Designing a nanobody against a Streptomyces SRPBCC protein

A lone histidine lay among the aromatic residues of the binding site, on a helix reached by both CDR2 and CDR3 of the starting nanobody. The target was an SRPBCC domain-containing protein from Streptomyces. All structures were predicted, and every effect reflects a computed assessment of the interface rather than a measurement.

Target sequence: MAREFEVRRDQDLPATPEQVWDAVATGAGNLGWLYPMEVEPRVGGKATRGDSTVVAWEPPHHFAVRATQDGGFSNTLTYRIESADGGASHLRMGIHWVHTGVVDDTWNWETKTDAAEKHVDFYQHSLAGYLSHFAGRPAVYVKAGRDECTDDPADFAALRR

Starting nanobody: QVQLQESGGGLVQAGGSLRLSCAASGGTVSDYDMAWFRQAPGKAREFAAGIYSRGGILDYEDSVKGRFTISRDNAKNTMYLQMNSLKPEDTAVYYCAAKRPRGPFTFLTPSSMKYWGKGTQVTVSS

Predicted structure:
Amino acid sequence: MAREFEVRRDQDLPATPEQVWDAVATGAGNLGWLYPMEVEPRVGGKATRGDSTVVAWEPPHHFAVRATQDGGFSNTLTYRIESADGGASHLRMGIHWVHTGVVDDTWNWETKTDAAEKHVDFYQHSLAGYLSHFAGRPAVYVKAGRDECTDDPADFAALRR
Amino acid sequence: QVQLQESGGGLVQAGGSLRLSCAASGGTVSDYDMAWFRQAPGKAREFAAGIYSRGGILDYEDSVKGRFTISRDNAKNTMYLQMNSLKPEDTAVYYCAAKRPRGPFTFLTPSSMKYWGKGTQVTVSS
Repeated sequence: MAREFEVRRDQDLPATPEQVWDAVATGAGNLGWLYPMEVEPRVGGKATRGDSTVVAWEPPHHFAVRATQDGGFSNTLTYRIESADGGASHLRMGIHWVHTGVVDDTWNWETKTDAAEKHVDFYQHSLAGYLSHFAGRPAVYVKAGRDECTDDPADFAALRR
Repeated sequence: QVQLQESGGGLVQAGGSLRLSCAASGGTVSDYDMAWFRQAPGKAREFAAGIYSRGGILDYEDSVKGRFTISRDNAKNTMYLQMNSLKPEDTAVYYCAAKRPRGPFTFLTPSSMKYWGKGTQVTVSS
């Protein structure tokens, strides 16, 4: 039987829709708050070095990527961005998980829903921090316990101790 | 490529405790989403506990939540599974596994993991 769940969060951001778009839908922006990303800017484009497919591309309002896993799992990460007063934005961020394969009864969606909610909460927090302080600057990939900075993700291997 | 080696398995009476270690080499544990899986005789390999690289988010299967604690020690480049209040049903070969985070998070399933240890046996007697 197919199973699915969805986690959605709304937030107000002190940035224009174009600034929010640059943070979530470009590789340079995404690196500043979440993960290294490459993206082909069109529906059907590859994202994250071919691991995902762009399923919505409507700058600056709607970006979505879908990833699939073996065993019939897929997830879609969606950003919907609307203008708000004062040059701000309202963002709806969501993850929609679908499973169409057969799983035995030991699979517990409630445990997975909790983990998914924590991830979306982490994403919201990280994005808000980035947009408040670092929008438009080259991204810095900061690892826990480090004060060193680089704007090239490949250099992190050289900075390890 | 990261290489993983489990240790700490053994025989323990019900109600007892064990701590499993997963030592990593060729990569840094904090860069990976990591998990413990277990395989009881005649059953499929099942997720037990996981720790995500980004945000340090933890995930546990319901049957182990409150009894098992996953953690990492970055200085020792090692992931741990503290197993308390062990039950005979916890008897299994335990595997550590890792993958690099690439894009939106994914659930930690056996098919999603790239690097695997060889496993360590845990046997819980009545």

Numbering runs sequentially along each chain, without an antibody scheme, and residues belong to the nanobody unless marked as the target's. Each mutant was made from and compared with the baseline, the best design up to that point.

1. Y52->K/T106->S was predicted to bind far more weakly. In CDR2, Y52 had rested against target H119, while T106 in CDR3 had only grazed target Q69 and N75. The mutant could not be placed reliably. Trading an aromatic ring for a charge beside the histidine may have hurt, but neither change was tested alone.

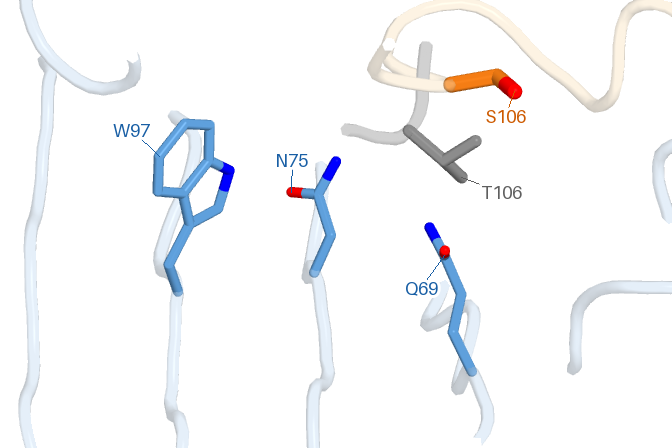
T106->S is shown near target Q69, N75 and W97, with the old side chain gray, the new one orange and target residues blue. Here and below, any dashes link polar atoms that lie close in one sampled model; the description keeps to bonds found in a majority of the models.

2. With P104->D/F105->Y, predicted binding was far weaker. These CDR3 residues had occupied a largely nonpolar patch, P104 against target L77 and F105 against target I95, W97, A116 and H119. No dependable complex emerged, plausibly because a carboxylate and a hydroxyl are costly to bury there.

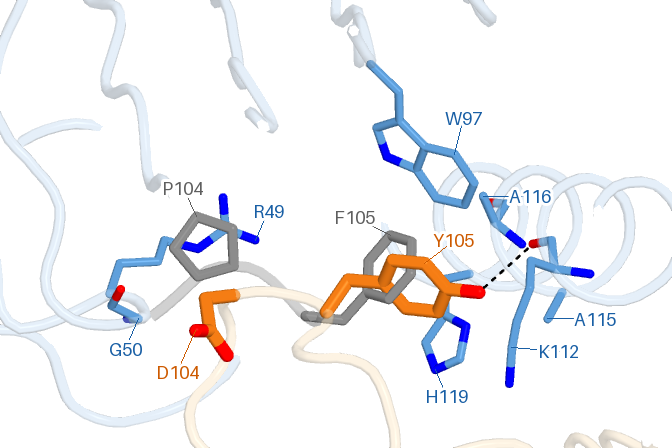
P104->D/F105->Y is shown with target R49, W97, A116 and H119.

3. R100->W/F107->M left predicted binding about the same. In CDR3, R100 had lacked a steady partner, whereas W100 leaned on target R49. M107 kept the backbone hydrogen bond to target Q69 and the packing against target W97, W107 and K112, exchanging target F5 for F73. Position 107 apparently did not need a ring. Neither change was kept.

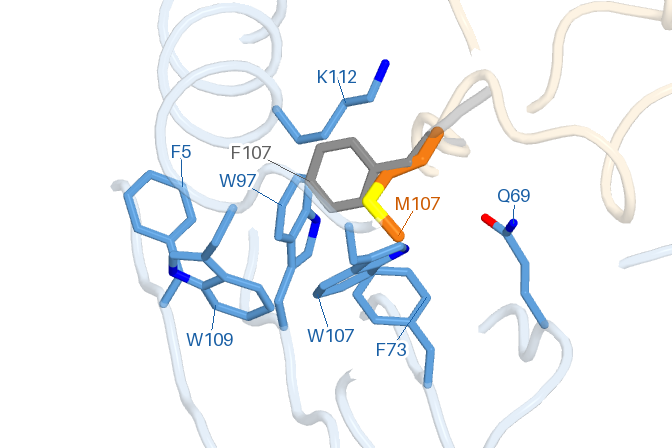
F107->M is shown among target F5, Q69, F73, W97 and W107.

4. F105->Y/S111->Y underperformed by a wide margin in silico. F105 had filled the nonpolar patch, and S111, further along CDR3, had touched target D70. The mutant had no trustworthy pose. Both mutants containing Y105 fared this way, casting suspicion on its hydroxyl, although each carried another change.

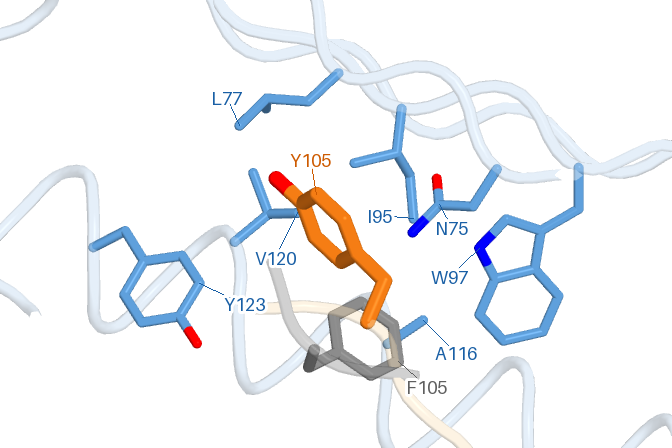
F105->Y is shown beside target N75, I95, W97 and Y123.

5. For S30->N/D31->R, predicted binding was essentially unchanged. Neither CDR1 position engaged the target consistently before or after, which probably explains why even a charge reversal was tolerated. The baseline stayed.

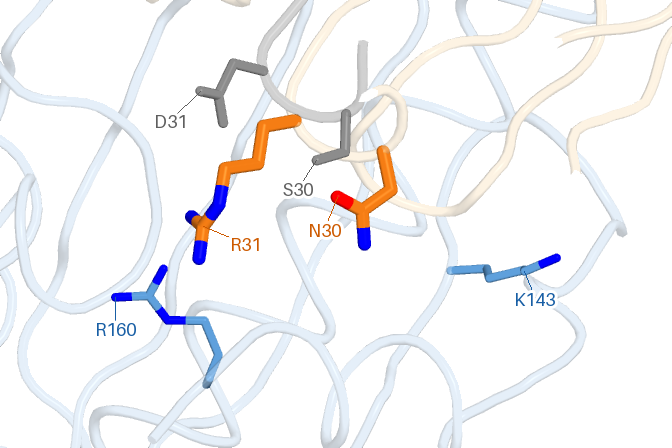
S30->N/D31->R is shown with target K143 and R160.

6. I57->R/S112->D was predicted to bind much more weakly. I57 in CDR2 had lain against target helix residues K118 and H119, while S112 in CDR3 had brushed target Q69. Arginine might have been repelled by the lysine, but with paired changes and no reliable pose this remained a guess.

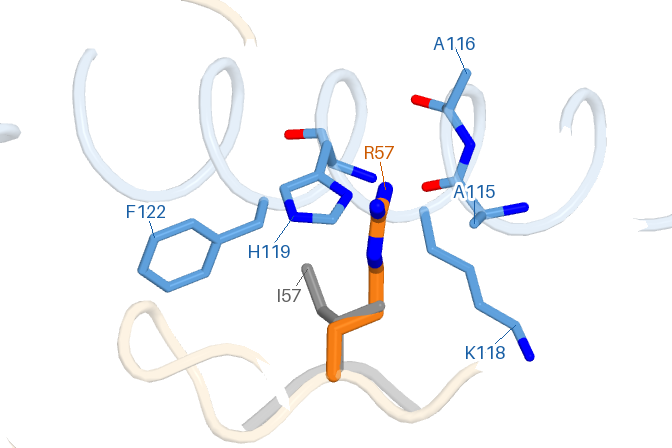
I57->R is shown laid onto the earlier design's pose, near target A115, K118, H119 and F122.

7. R102->Q was predicted to bind more tightly. R102 in CDR3 had held its positive charge close to target R49, whereas the neutral glutamine touched and hydrogen-bonded to target D51. The pose shifted, and P101 gained a backbone hydrogen bond to target R49. Relief of repulsion and the new bonds probably helped, even though R100 now approached that same arginine. This mutant became the baseline.

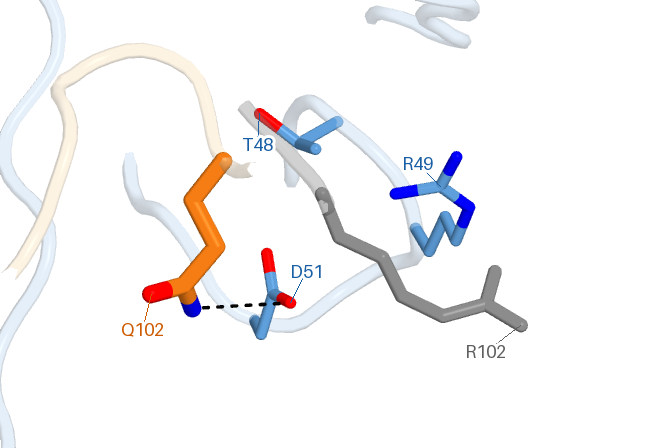
R102->Q is shown beside target T48, R49 and D51.

8. R54->I/G55->P outperformed the baseline in silico. In CDR2, R54 had hydrogen-bonded to the backbone of target L34 and touched target F122, while I54 settled against target H119 and F122. G55 had skimmed target F122, and P55 reached target A158. The pose moved again, giving D59 a hydrogen bond to target T111. A branched hydrocarbon plausibly suited this aromatic helix face, though its effect was not isolated. Both changes were carried forward.

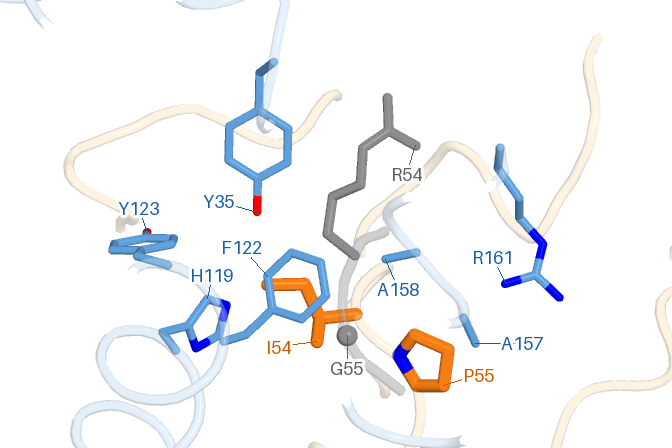
R54->I/G55->P is shown with target Y35, H119, F122 and A158.

9. Predicted binding was weaker for D59->E/S111->N. The longer E59 in CDR2 kept the salt bridge to target K112 and touched target T111 and A115, but lost the hydrogen bond to that threonine. N111 made only glancing contact with target D70, where serine had packed. As the pose shifted, P104 left target V65, R66 and A67. The shorter side chain may have fitted better at either position.

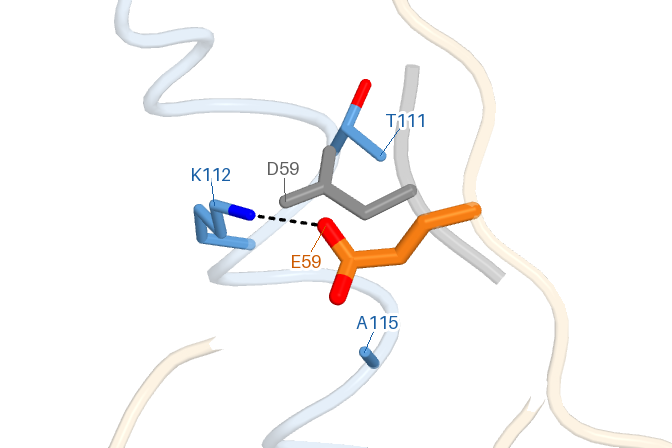
D59->E is shown next to target T111, K112 and A115.

10. With G103->L/F107->I, predicted binding was stronger. G103 in CDR3 had offered only a backbone hydrogen bond to target T48. L103 kept it, added another to target S52, and nestled against target L34, L77 and Y123. I107 made much the same contacts as the earlier methionine. Elsewhere, S111 gained a hydrogen bond to target D70 and T109 lost one to target Q69. Better nonpolar fit was a reasonable explanation, but the credit could not be divided. Both changes entered the baseline.

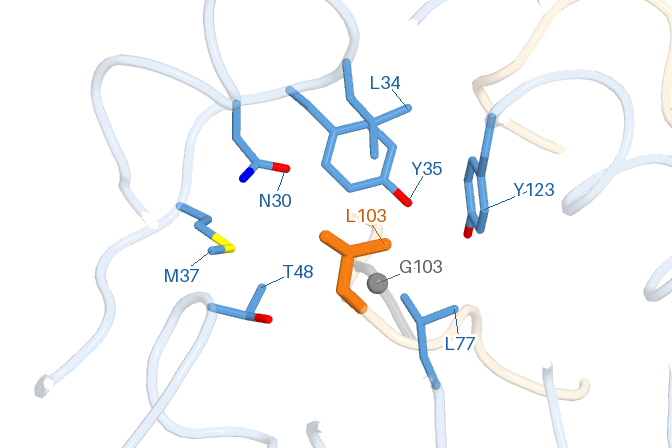
G103->L is shown among target L34, T48, L77 and Y123.

11. L103->F/I107->N underperformed in silico. F103 reached additional target residues, including M37 and Y79, but lost the backbone hydrogen bond to target T48. N107 lost contact with target F73 and placed a polar amide against target W97 and W107. Either crowding at 103 or polarity at 107 could have been responsible.

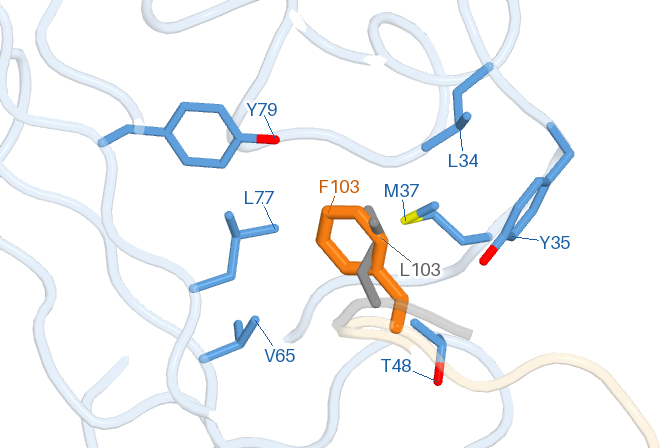
L103->F is shown with target L34, M37, T48, L77 and Y79.

12. L103->A made little difference to predicted binding. Alanine touched target Y35 and gave up the leucine's packing and backbone hydrogen bonds, while Q102 gained a hydrogen bond to target S52. The contacts did not readily explain so small an effect, but the result suggested that leucine's bulk was dispensable. The baseline retained L103.

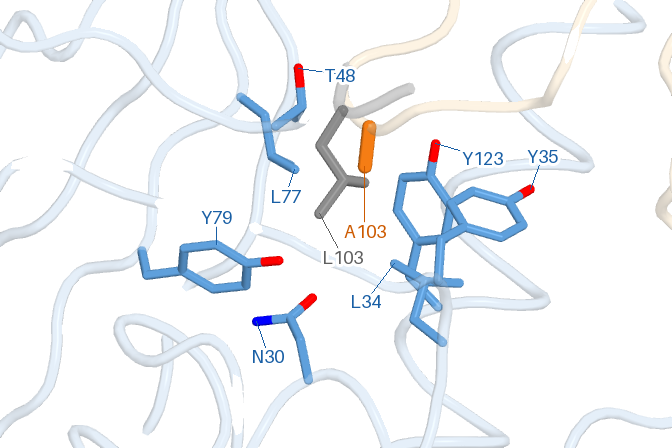
L103->A is shown near target L34, Y35, L77 and Y123.

13. L103->F on its own was predicted to bind more weakly. The ring spread across target L34, Y35, M37, V65, L77 and Y79. Once again the backbone hydrogen bond to target T48 disappeared, as did the contact between Q102 and that residue. Since alanine had lost the same bond without penalty, excess bulk was the likelier cause.

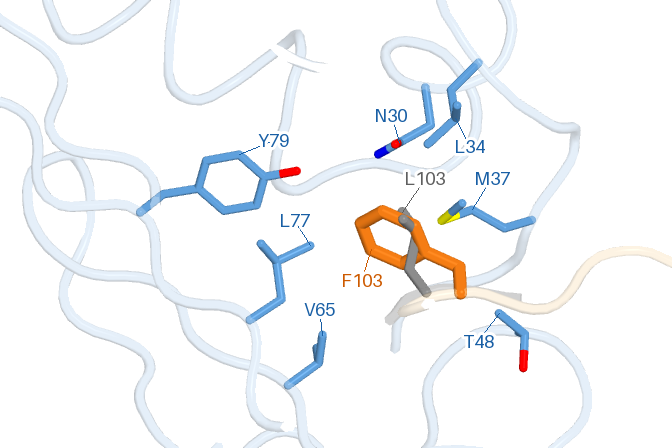
L103->F is shown beside target M37, T48, V65 and Y79.

14. I54->V/P101->G gave weaker predicted binding. In the baseline, I54 touched target Y35, H119, F122 and Y123, and the smaller valine lost the tyrosines. G101 preserved the backbone hydrogen bond to target R49 but lacked proline's contact with target Y35. Thinner packing, a more flexible CDR3, or both may have contributed.

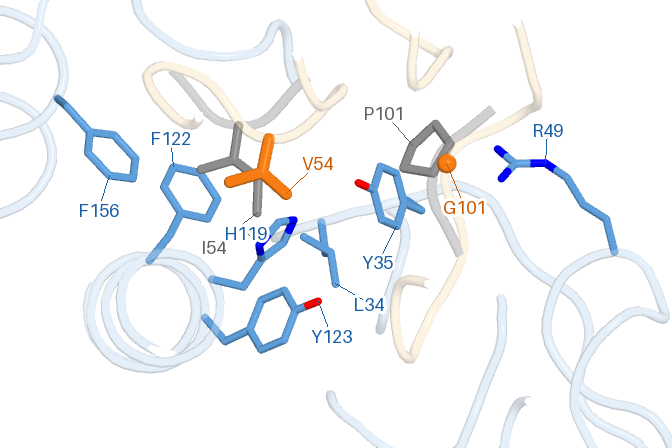
I54->V/P101->G is shown with target Y35, R49, H119, F122 and Y123.

15. P55->G/S111->P performed about as well as the baseline in silico. P55 no longer had a steady partner, and glycine only brushed target F122. P111 gave up serine's hydrogen bond to target D70, while contacts elsewhere were both gained and lost. Neither original side chain appeared essential, and the baseline stood.

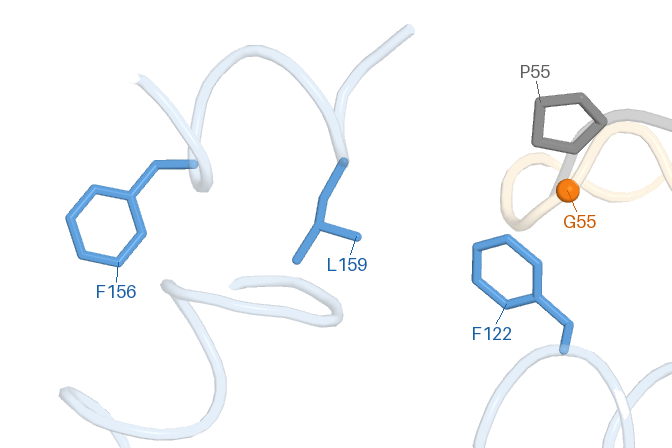
P55->G is shown near target F122, F156 and L159.

The best design overall was mutant 10, carrying R54->I/G55->P/R102->Q/G103->L/F107->I. It was predicted to bind far more tightly than the starting nanobody, with a confidently modelled interface.

Final nanobody: QVQLQESGGGLVQAGGSLRLSCAASGGTVSDYDMAWFRQAPGKAREFAAGIYSIPGILDYEDSVKGRFTISRDNAKNTMYLQMNSLKPEDTAVYYCAAKRPQLPFTILTPSSMKYWGKGTQVTVSS

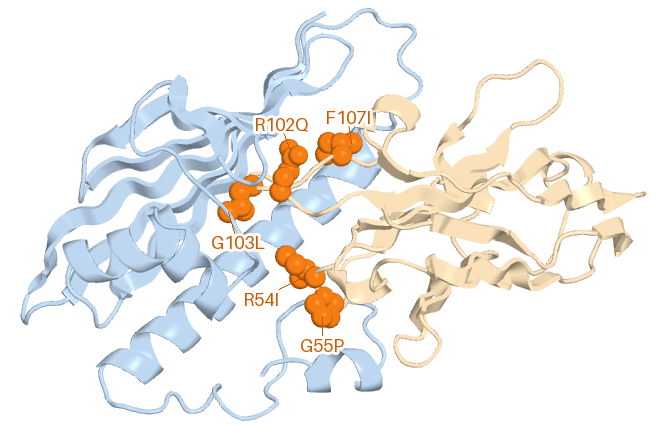
The whole final complex is shown with the target pale blue, the nanobody pale orange and the side chains that differ from the start as orange spheres.

The predictions favored a nonpolar CDR3 core secured by backbone hydrogen bonds. P104 lay on target V65, A67, N75 and L77, F105 sat between target I95 and W97 and the helix, and I107 met target F73, W97 and W107. Position 107 accommodated several hydrophobic side chains, and position 103 suited leucine or alanine. Near target R49, neutral glutamine was preferred to arginine at 102, with P101 alongside it against target Y35.

Along the target helix, the favored design used Y52, I54 and I57 as a hydrophobic cover around target H119, and the short acid D59 to pair with target K112. Positions 30, 31 and 55 seemed permissive. The clearest things to avoid were arginine at 102 and phenylalanine at 103, each isolated by a single change. On the less certain evidence of paired changes, the predictions also disfavored charges at 52, 57, 104 or 112, added polarity at 105 or 107, smaller residues at 54 or 101, glutamate at 59, and tyrosine or asparagine at 111.